The target is an antibiotic biosynthesis monooxygenase from Xanthomonadaceae.

Target sequence: MKLDDWFGGANIVEARAKIVAILTAKPGQARALEELLRGMVAPSRAEPGNLRWDIWQDSAEPGRFVLDELYRDQAAVAAHRGTAHFQHYLAVIDTLAQRQAHVVLPFVVADLVPAPSTREPKPGDAT

Starting binder: QSLREEIAELKERMKEFVDRVKNDDDANDPADQAEYARLAQAATELRERAAGDRKLRRMAAKLMFWFFNGGNALFQQ

Co-folded model of the target and the binder:
């Protein structure tokens, strides 16, 4: 990844970081997957660097879930990976689901022309 | 010991860690993830200490960017 191409002057180490995970239950495992994911909610949200930990369900495939995680920064993602609840999840998740998961960072885009009120800066925006 | 020397020492520890984990059969080892988190925290603290020195702050930020991208590629989410 080319640093200057992705971050128009923002300090990337202070940027928010997300984890997006798509989890599709293996045959017969949807209830066990749901139970595992429900158990992750409270301990993940209790992490000092966690800003969001939500579960979304695919509208057409009830055994498919999407995790919407937001962390203060990438150091908080690293801390999340070291927690006991994440280690338990990682130890069992591949028996329950096919998964695709990514750590993602803010992608700089041009803002729309705002109304007279103040603009909300995006992560990675130098303003 | 100077802050520049501490950043350089942390960089070497990080490189040794990444090389070992990259060649390890078990990328999900909890001890490796805990050590990764400790190294990330150490880098965060050094960057905060470098806040008054533009060159050192940039040096620490480049190291952290490299380290986080490596960890995100090496460890499962």
């Amino acid at each position: 990844m080319k640093l200057d191409d992705w971050f128009g002057g923002a300090n990337i180490v202070e940027a928010r970081a997300k984890i997006v995970a798509i989890l599709t239950a293996k045959p017969g495992q949807a209830r066990a997957l749901e139970e595992l994911l429900r158990g992750m909610v409270a301990p993940s949200r209790a992490e000092p660097g966690n800003l969001r930990w939500d579960i979304w369900q695919d509208s057409a495939e009830p055994g498919r879930f999407v995790l919407d995680e937001l962390y203060r920064d990438q150091a908080a993602v690293a801390a999340h990976r070291g927690t006991a609840h994440f280690q338990h999840y990682l130890a069992v998740i591949d028996t329950l689901a096919q998964r695709q998961a990514h750590v993602v960072l803010p992608f700089v885009v041009a803002d729309l022309v705002p109304a007279p009120s103040t603009r909300e800066p995006k992560p990675g925006d130098a303003t | 010991q100077s802050l520049r020397e501490e950043i350089a020492e942390l960089k070497e520890r990080m490189k040794e860690f990444v090389d070992r984990v990259k060649n390890d059969d078990d990328a999900n080892d909890p001890a490796d993830q805990a050590e990764y988190a400790r190294l990330a925290q150490a880098a965060t603290e050094l960057r905060e200490r470098a806040a008054g020195d533009r060159k050192l702050r940039r040096m620490a930020a480049k190291l952290m960017f490299w380290f986080f991208n490596g960890g995100n590629a090496l460890f499962q989410q």

All structures and changes in binding here come from computation, not experiment.

What happens if the binder takes Tyr36 to Gln in helix 2, plus Met64 to Trp, Phe68 to Arg and Asn72 to Phe in helix 3? The starting binder has no reliable placement on the target, so its contacts are unknown.

Result: Predicted binding is reduced. The start remains the running best, on which each design is built until one surpasses it.

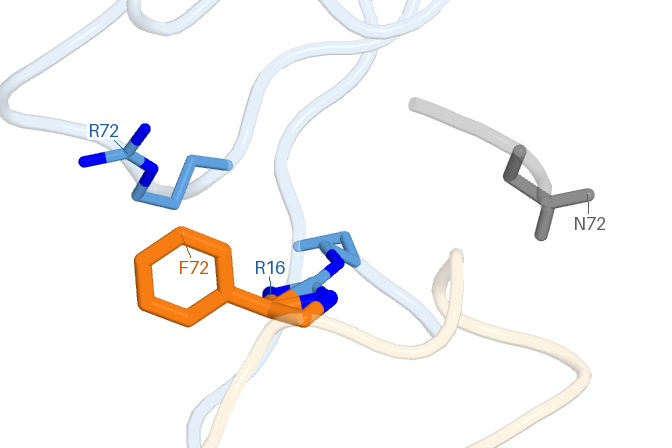
Binder Asn72 to Phe near target Arg16 and Arg72, with the old binder overlaid on the new pose, the old side chain gray, the new orange and target residues blue. The close-ups each come from a single predicted structure, whose polar contacts are dashed; some don't hold up in repeat predictions, and the text doesn't count them.

How does Phe75 to Asp fare, trading an aromatic ring for a negative charge in the binder's tail?

Result: The calculation disfavors it, and the placement stays too uncertain to say why.

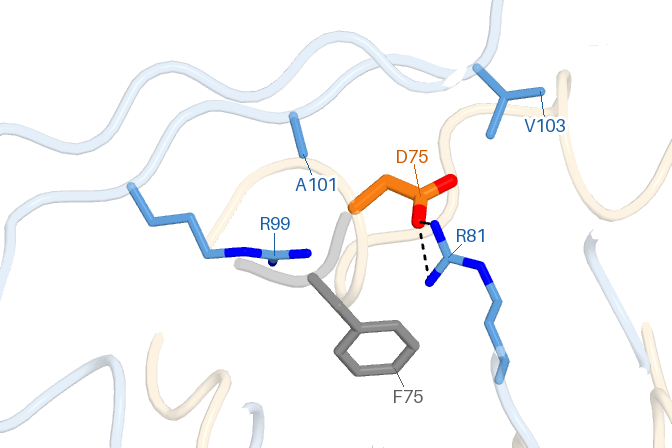
Phe75 to Asp, overlaid on the new pose, with target Arg81, Arg99, Ala101 and Val103.

What about making two polar binder residues hydrophobic, with Asn28 to Leu in the loop before helix 2 and Thr44 to Val within that helix?

Result: The pair is predicted to destabilize the complex, and no dependable pose emerges.

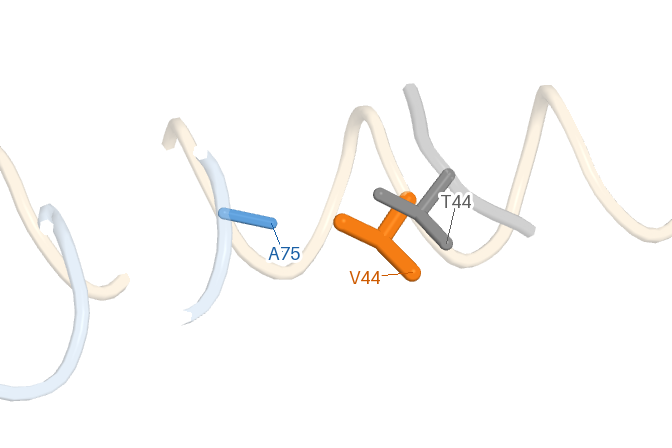
Thr44 to Val beside target Ala75.

Suppose the binder takes Asn28 to Asp, Gln33 to Met in helix 2, Phe68 to Lys and Phe75 to Leu. What comes of adding two charges and removing two rings?

Result: This design is inferior by the score, with no trustworthy contacts to explain it.

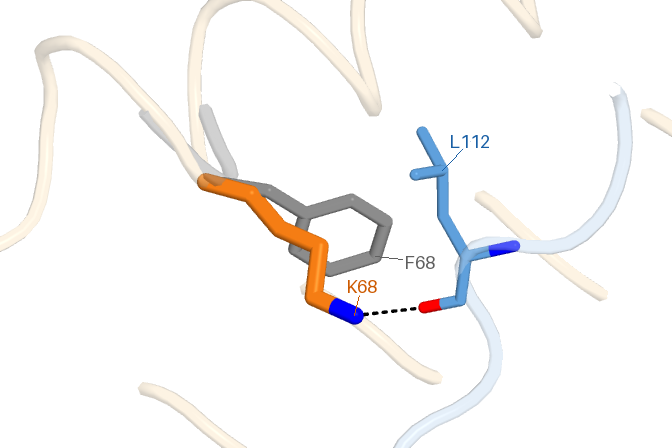
Phe68 to Lys, overlaid on the new pose, with target Leu112.

What if helix 2 gains bulk through Tyr36 to Trp and Ala40 to Leu, while helix 3 takes Phe68 to His and Asn72 to Tyr?

Result: Predicted binding is reduced, and the binder's position remains unresolved.

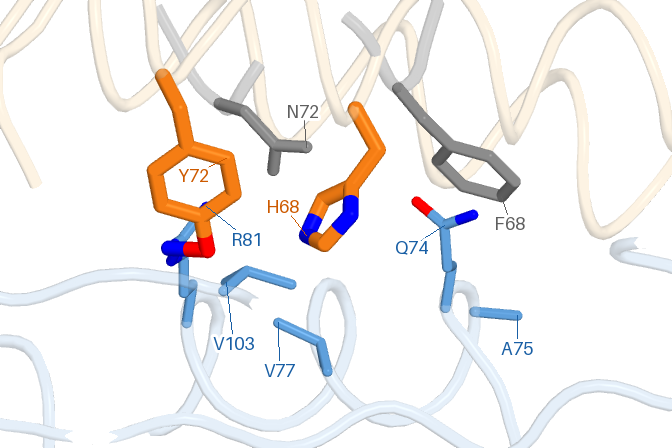
Phe68 to His and Asn72 to Tyr with target Gln74, Ala75, Val77, Arg81 and Val103.

How do Gln33 to Asp and Met64 to Val do alongside two tyrosines in the binder's tail, Phe75 to Tyr and Gln77 to Tyr?

Result: The combination is disfavored by the calculation, again without a credible pose.

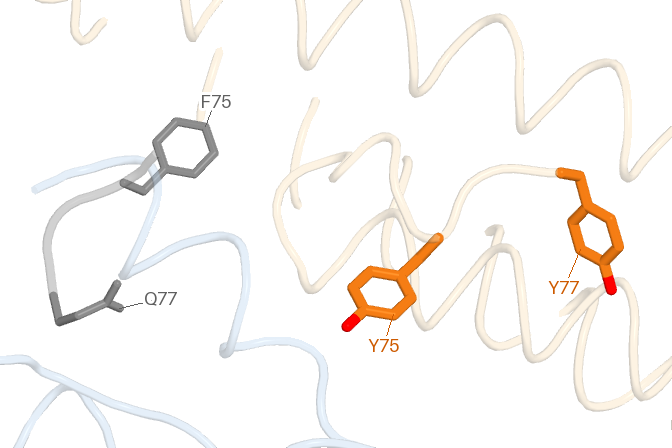
Gln77 to Tyr and Phe75 to Tyr, overlaid on the new pose, with no target residue near enough to draw.

Does Ala61 to Gln, a longer, polar side chain on binder helix 3, make a difference?

Result: Predicted binding is essentially unchanged, and the mutation is not kept.

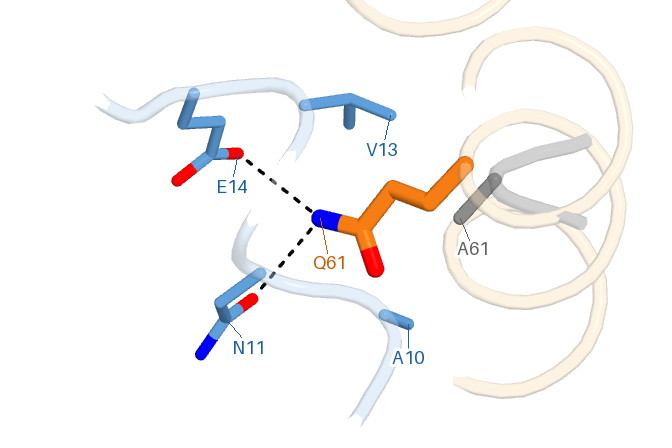
Ala61 to Gln with target Ala10, Asn11, Val13 and Glu14.

And if Ala61 to Gln comes with nearby Phe65 to Tyr, plus the hydrophobic Ala37 to Ile and Arg47 to Ile on helix 2?

Result: The set is inferior by the score. Gln61 alone is tolerated, which suggests that its companions or the combination are responsible.

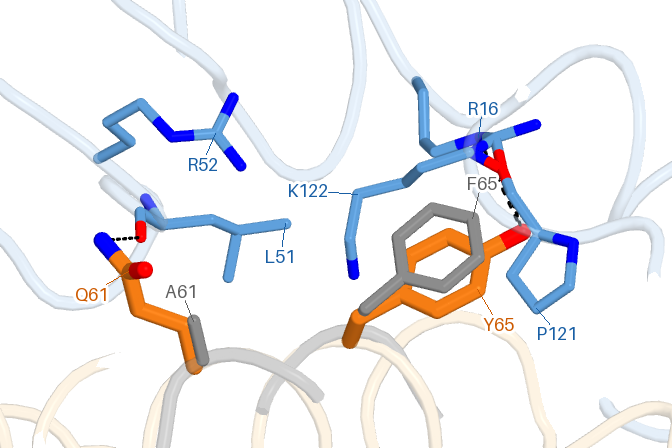
Phe65 to Tyr and Ala61 to Gln, overlaid on the new pose, with target residues including Arg16, Leu51 and Arg52.

What follows from enlarging two binder alanines, Ala40 to Arg and Ala61 to Val, one on each of those helices?

Result: Together they are predicted to destabilize the complex. No reliable geometry offers a reason.

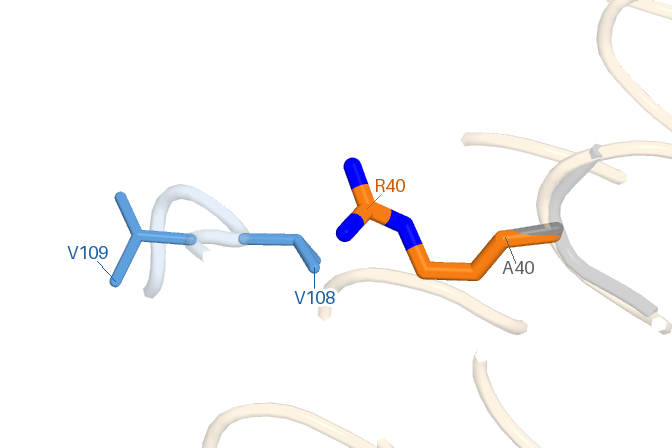
Ala40 to Arg, overlaid on the new pose, with target Val108 and Val109.

What does Phe65 to Tyr do alone, adding just a hydroxyl to the binder's ring?

Result: The score is about level, so the running best keeps Phe65.

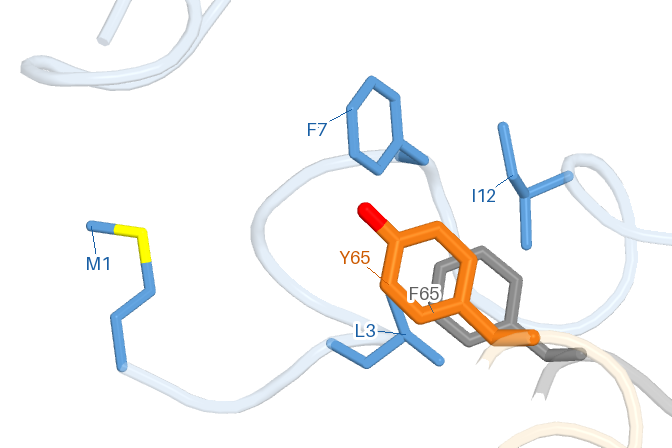
Phe65 to Tyr with target Met1, Leu3, Phe7 and Ile12.

How about two new rings on the binder, Arg47 to His in helix 2 and Gln76 to Tyr in the tail?

Result: The calculation has no clear preference, and the pose is still uncertain. Neither mutation is carried forward.

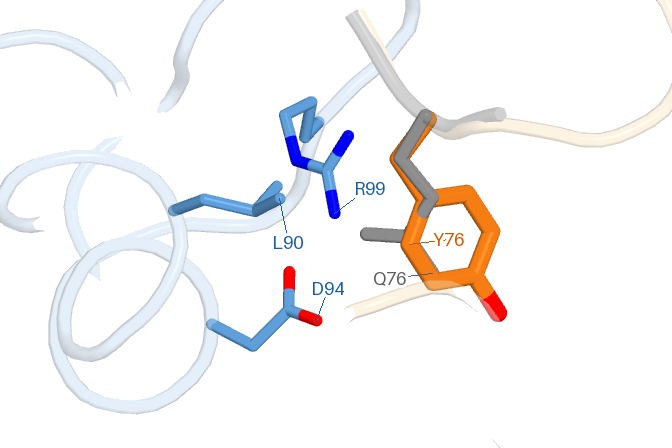
Gln76 to Tyr with target Leu90, Asp94 and Arg99.

What if the same tail position takes a positive charge, with Gln76 to Lys?

Result: Predicted binding is improved, and this design becomes the running best. The binder now has a credible pose, in which its Lys76 lies against target Leu90 and forms a salt bridge with target Asp94. That pairing, unavailable to glutamine or tyrosine, plausibly outweighs repulsion from the target's nearby Arg99.

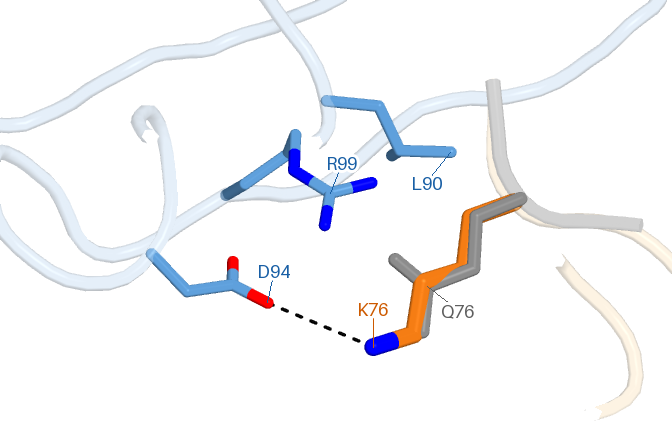
Gln76 to Lys with target Leu90, Asp94 and Arg99.

Binder Tyr36 rests on target Ala78, binder Ala37 grazes target Ala78 and Ala79, and binder Ala61 just reaches target Val13. What do Tyr36 to His, Ala37 to Lys and Ala61 to Leu do?

Result: The modelled interface deteriorates sharply, and the binder can no longer be placed reliably. Larger side chains may crowd the alanine sites, or histidine may replace tyrosine poorly, but these effects cannot be separated.

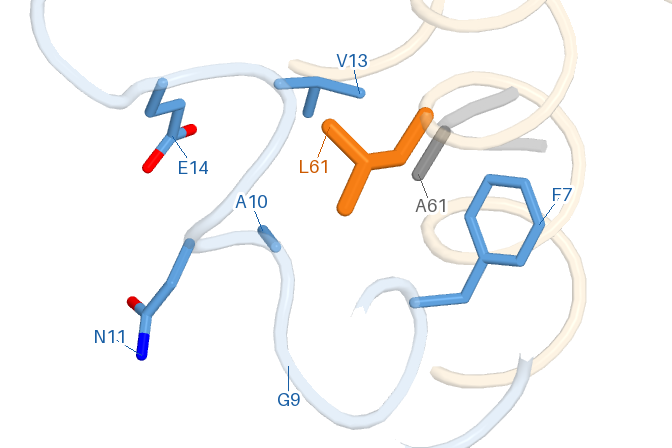
Ala61 to Leu, overlaid on the earlier pose, with target residues including Ala10, Val13 and Glu14.

Binder Gln33 hydrogen-bonds to target Arg81, and both it and binder Phe75 lean on that arginine, while binder Phe65 contacts target Trp6 and Ile12. How do Gln33 to His, Phe65 to Asn and Phe75 to Leu fare?

Result: The calculation strongly favors them, and all three enter the running best. The pose shifts. Binder His33 keeps the hydrogen bond and packing at target Arg81 and also reaches Phe86 and Leu90. Binder Leu75 adds a backbone hydrogen bond with that arginine, while Asn65 retains only target Ile12.

Elsewhere, binder Asn28 gains hydrogen bonds to target Asp94 and Arg99, binder Pro30 swaps packing on target Gln87 for a backbone hydrogen bond, and binder Lys76 leaves target Leu90. Histidine's polar ring seems suited to a site mixing charged and hydrophobic groups, though the credit belongs to the whole set.

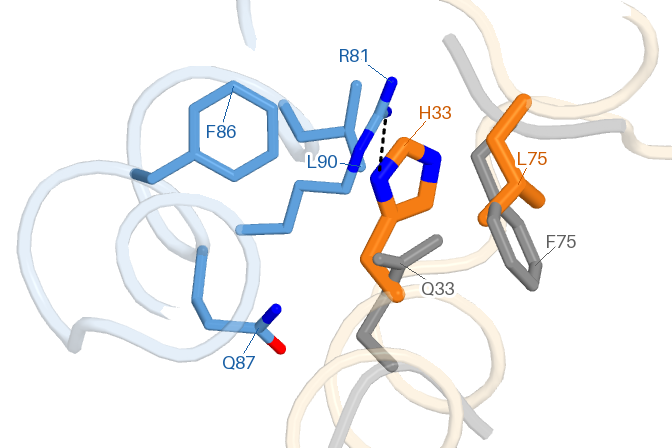
Gln33 to His and Phe75 to Leu with target Arg81, Phe86, Gln87 and Leu90.

Where the binder's loop enters helix 2, Asp29 brushes target Leu90 and Pro30 has its backbone bond to target Gln87. What happens with Asp29 to Asn and Pro30 to Arg?

Result: The pair is predicted to stabilize the complex and is kept. Binder Asn29 remains peripheral, but Arg30 preserves the backbone bond and lies along target Gln87, Leu90 and Ala91. Binder Asn72 also gains a hydrogen bond to target Arg81. Better coverage of the target helix is a likely reason, although removing a negative charge may contribute.

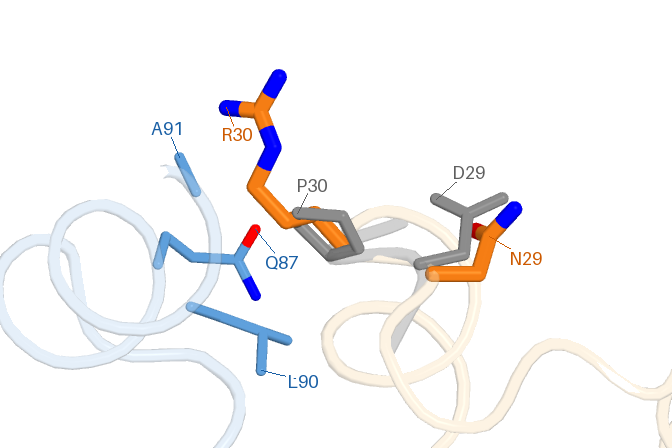
Pro30 to Arg and Asp29 to Asn with target Gln87, Leu90 and Ala91.

Binder Asp25, in the loop, and Ala73, in helix 3, make no lasting target contact, and Ala34 skims target Arg81, Gly82 and Gln87. Binder Gln77 sits against target Ile19, Ala101 and Val103, with backbone hydrogen bonds to Tyr89 and Arg99. What of Asp25 to Gly, Ala34 to Lys, Ala73 to Arg and Gln77 to Asn?

Result: The modelled interface improves, giving a new running best. Binder Lys34 now presses on target Gln87. The shorter Asn77 gives up target Ala101 and Val103, but keeps its other contacts and hydrogen-bonds to target Arg81, which loses its backbone bond with binder Leu75. The new contacts may explain the gain, though binder Gly25 and Arg73, still without steady partners, could act through flexibility or charge.

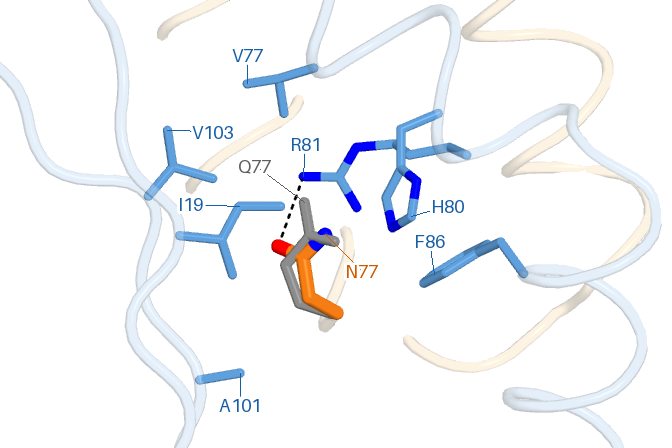
Gln77 to Asn with target residues including Ile19, Arg81, Ala101 and Val103.

Binder Arg30 covers target Gln87, Leu90 and Ala91. What happens when Arg30 to Leu removes its charge?

Result: Predicted binding is about unchanged, and Arg30 stays. Leucine makes the same contacts, backbone bond included, so this position probably depends more on aliphatic packing than on charge.

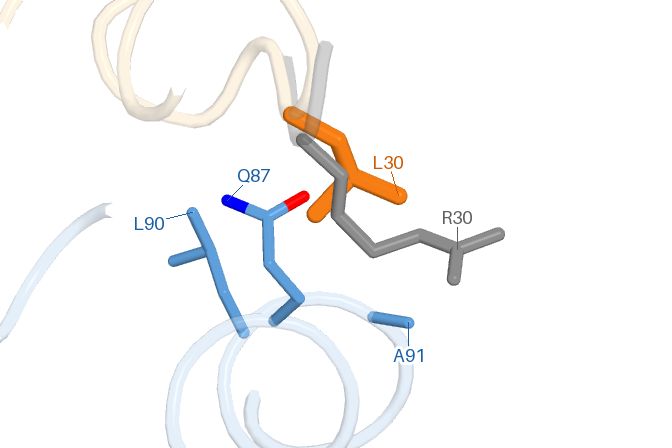
Arg30 to Leu with target Gln87, Leu90 and Ala91.

One helical turn along, binder Lys34 meets target Gln87. How does the uncharged replacement Lys34 to Gln compare?

Result: It is neither superior nor inferior by the score, so Lys34 remains. Glutamine rests on the same target residue, suggesting that the charge is dispensable.

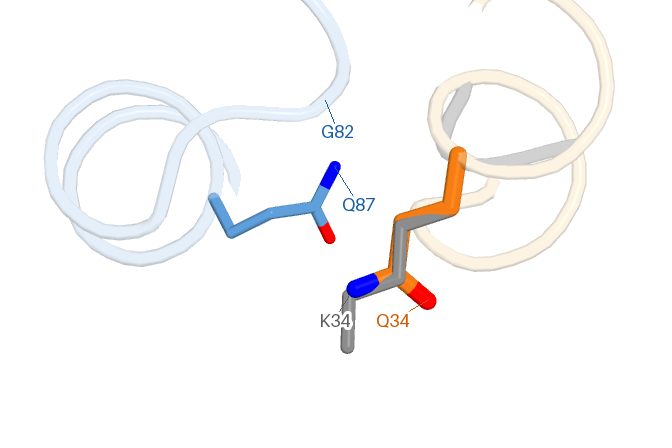
Lys34 to Gln with target Gly82 and Gln87.

Binder Asn28 touches target Leu90 and hydrogen-bonds to Asp94 and Arg99. Binder Tyr36 contacts target Ala78 and Arg81, and binder Asn77 bonds to target Arg81, Tyr89 and Arg99. What do Asn28 to Asp, Tyr36 to His and Asn77 to Gln bring?

Result: The calculation disfavors this design, and it is dropped. Binder Asp28 forms a salt bridge with target Arg99 but sits near the like charge of target Asp94. Binder His36 loses target Ala78. Binder Gln77 regains target Ala101 and Val103 but loses the bonds to Arg81 and Tyr89, and binder His33 no longer packs against that arginine. New contacts from binder Phe68 to target Ala78 and binder Leu75 to target Arg81 apparently do not compensate, though no single mutation can be blamed.

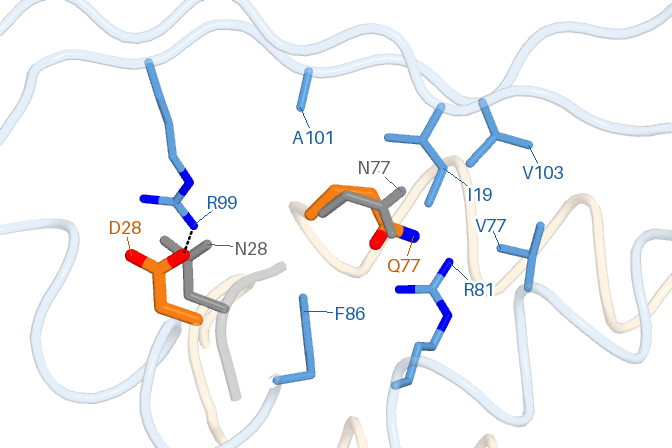
Asn77 to Gln and Asn28 to Asp with target residues including Ile19, Arg81, Arg99 and Val103.

The best design overall is far superior to the start by the score and has a confidently modelled interface. It carries Gly25, Asn29, Arg30, His33, Lys34, Asn65, Arg73, Leu75, Lys76 and Asn77.

Final binder: QSLREEIAELKERMKEFVDRVKNDGDANNRADHKEYARLAQAATELRERAAGDRKLRRMAAKLMNWFFNGGNRLLKN

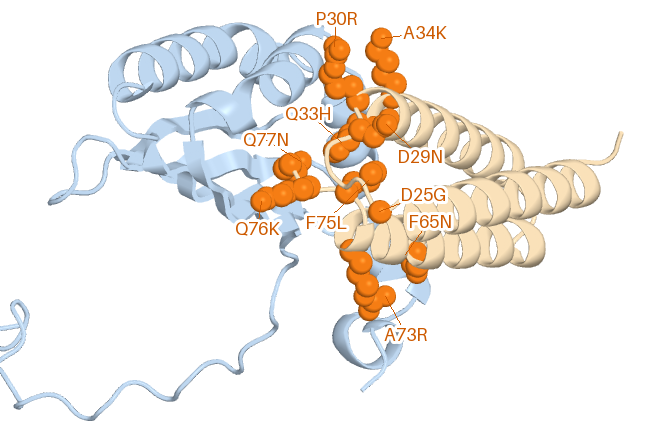
The whole final complex, with the target pale blue, the binder pale orange and side chains that differ from the start as orange spheres.

What, then, does this target want? Around target Arg81, Gln87 and Leu90, the predictions favor a polar ring such as histidine at binder position 33, tyrosine at 36, and side chains long enough to pack at 30 and 34, charged or not. Asparagine at binder position 28 suits the opposite charges of target Asp94 and Arg99, probably because an amide both donates and accepts hydrogen bonds.

In the binder's tail, they favor Asn77, reaching target Ile19 and Arg81, and Lys76, the only mutation to give a predicted gain alone. In the final model that lysine lies against target Arg99 and bonds to its backbone, without the earlier salt bridge. Binder Arg47 and Arg57 pair with target Glu14, binder Met64 and Asn65 cover target Val13 and Ile12, and binder Phe68 and Asn72 meet target Gln74.

The predictions argue against aspartate at binder position 75. Less certainly, since these mutations come only in groups, they also disfavor aspartate at 28, histidine at 36, bulk at 37 or 40, and replacing Phe68.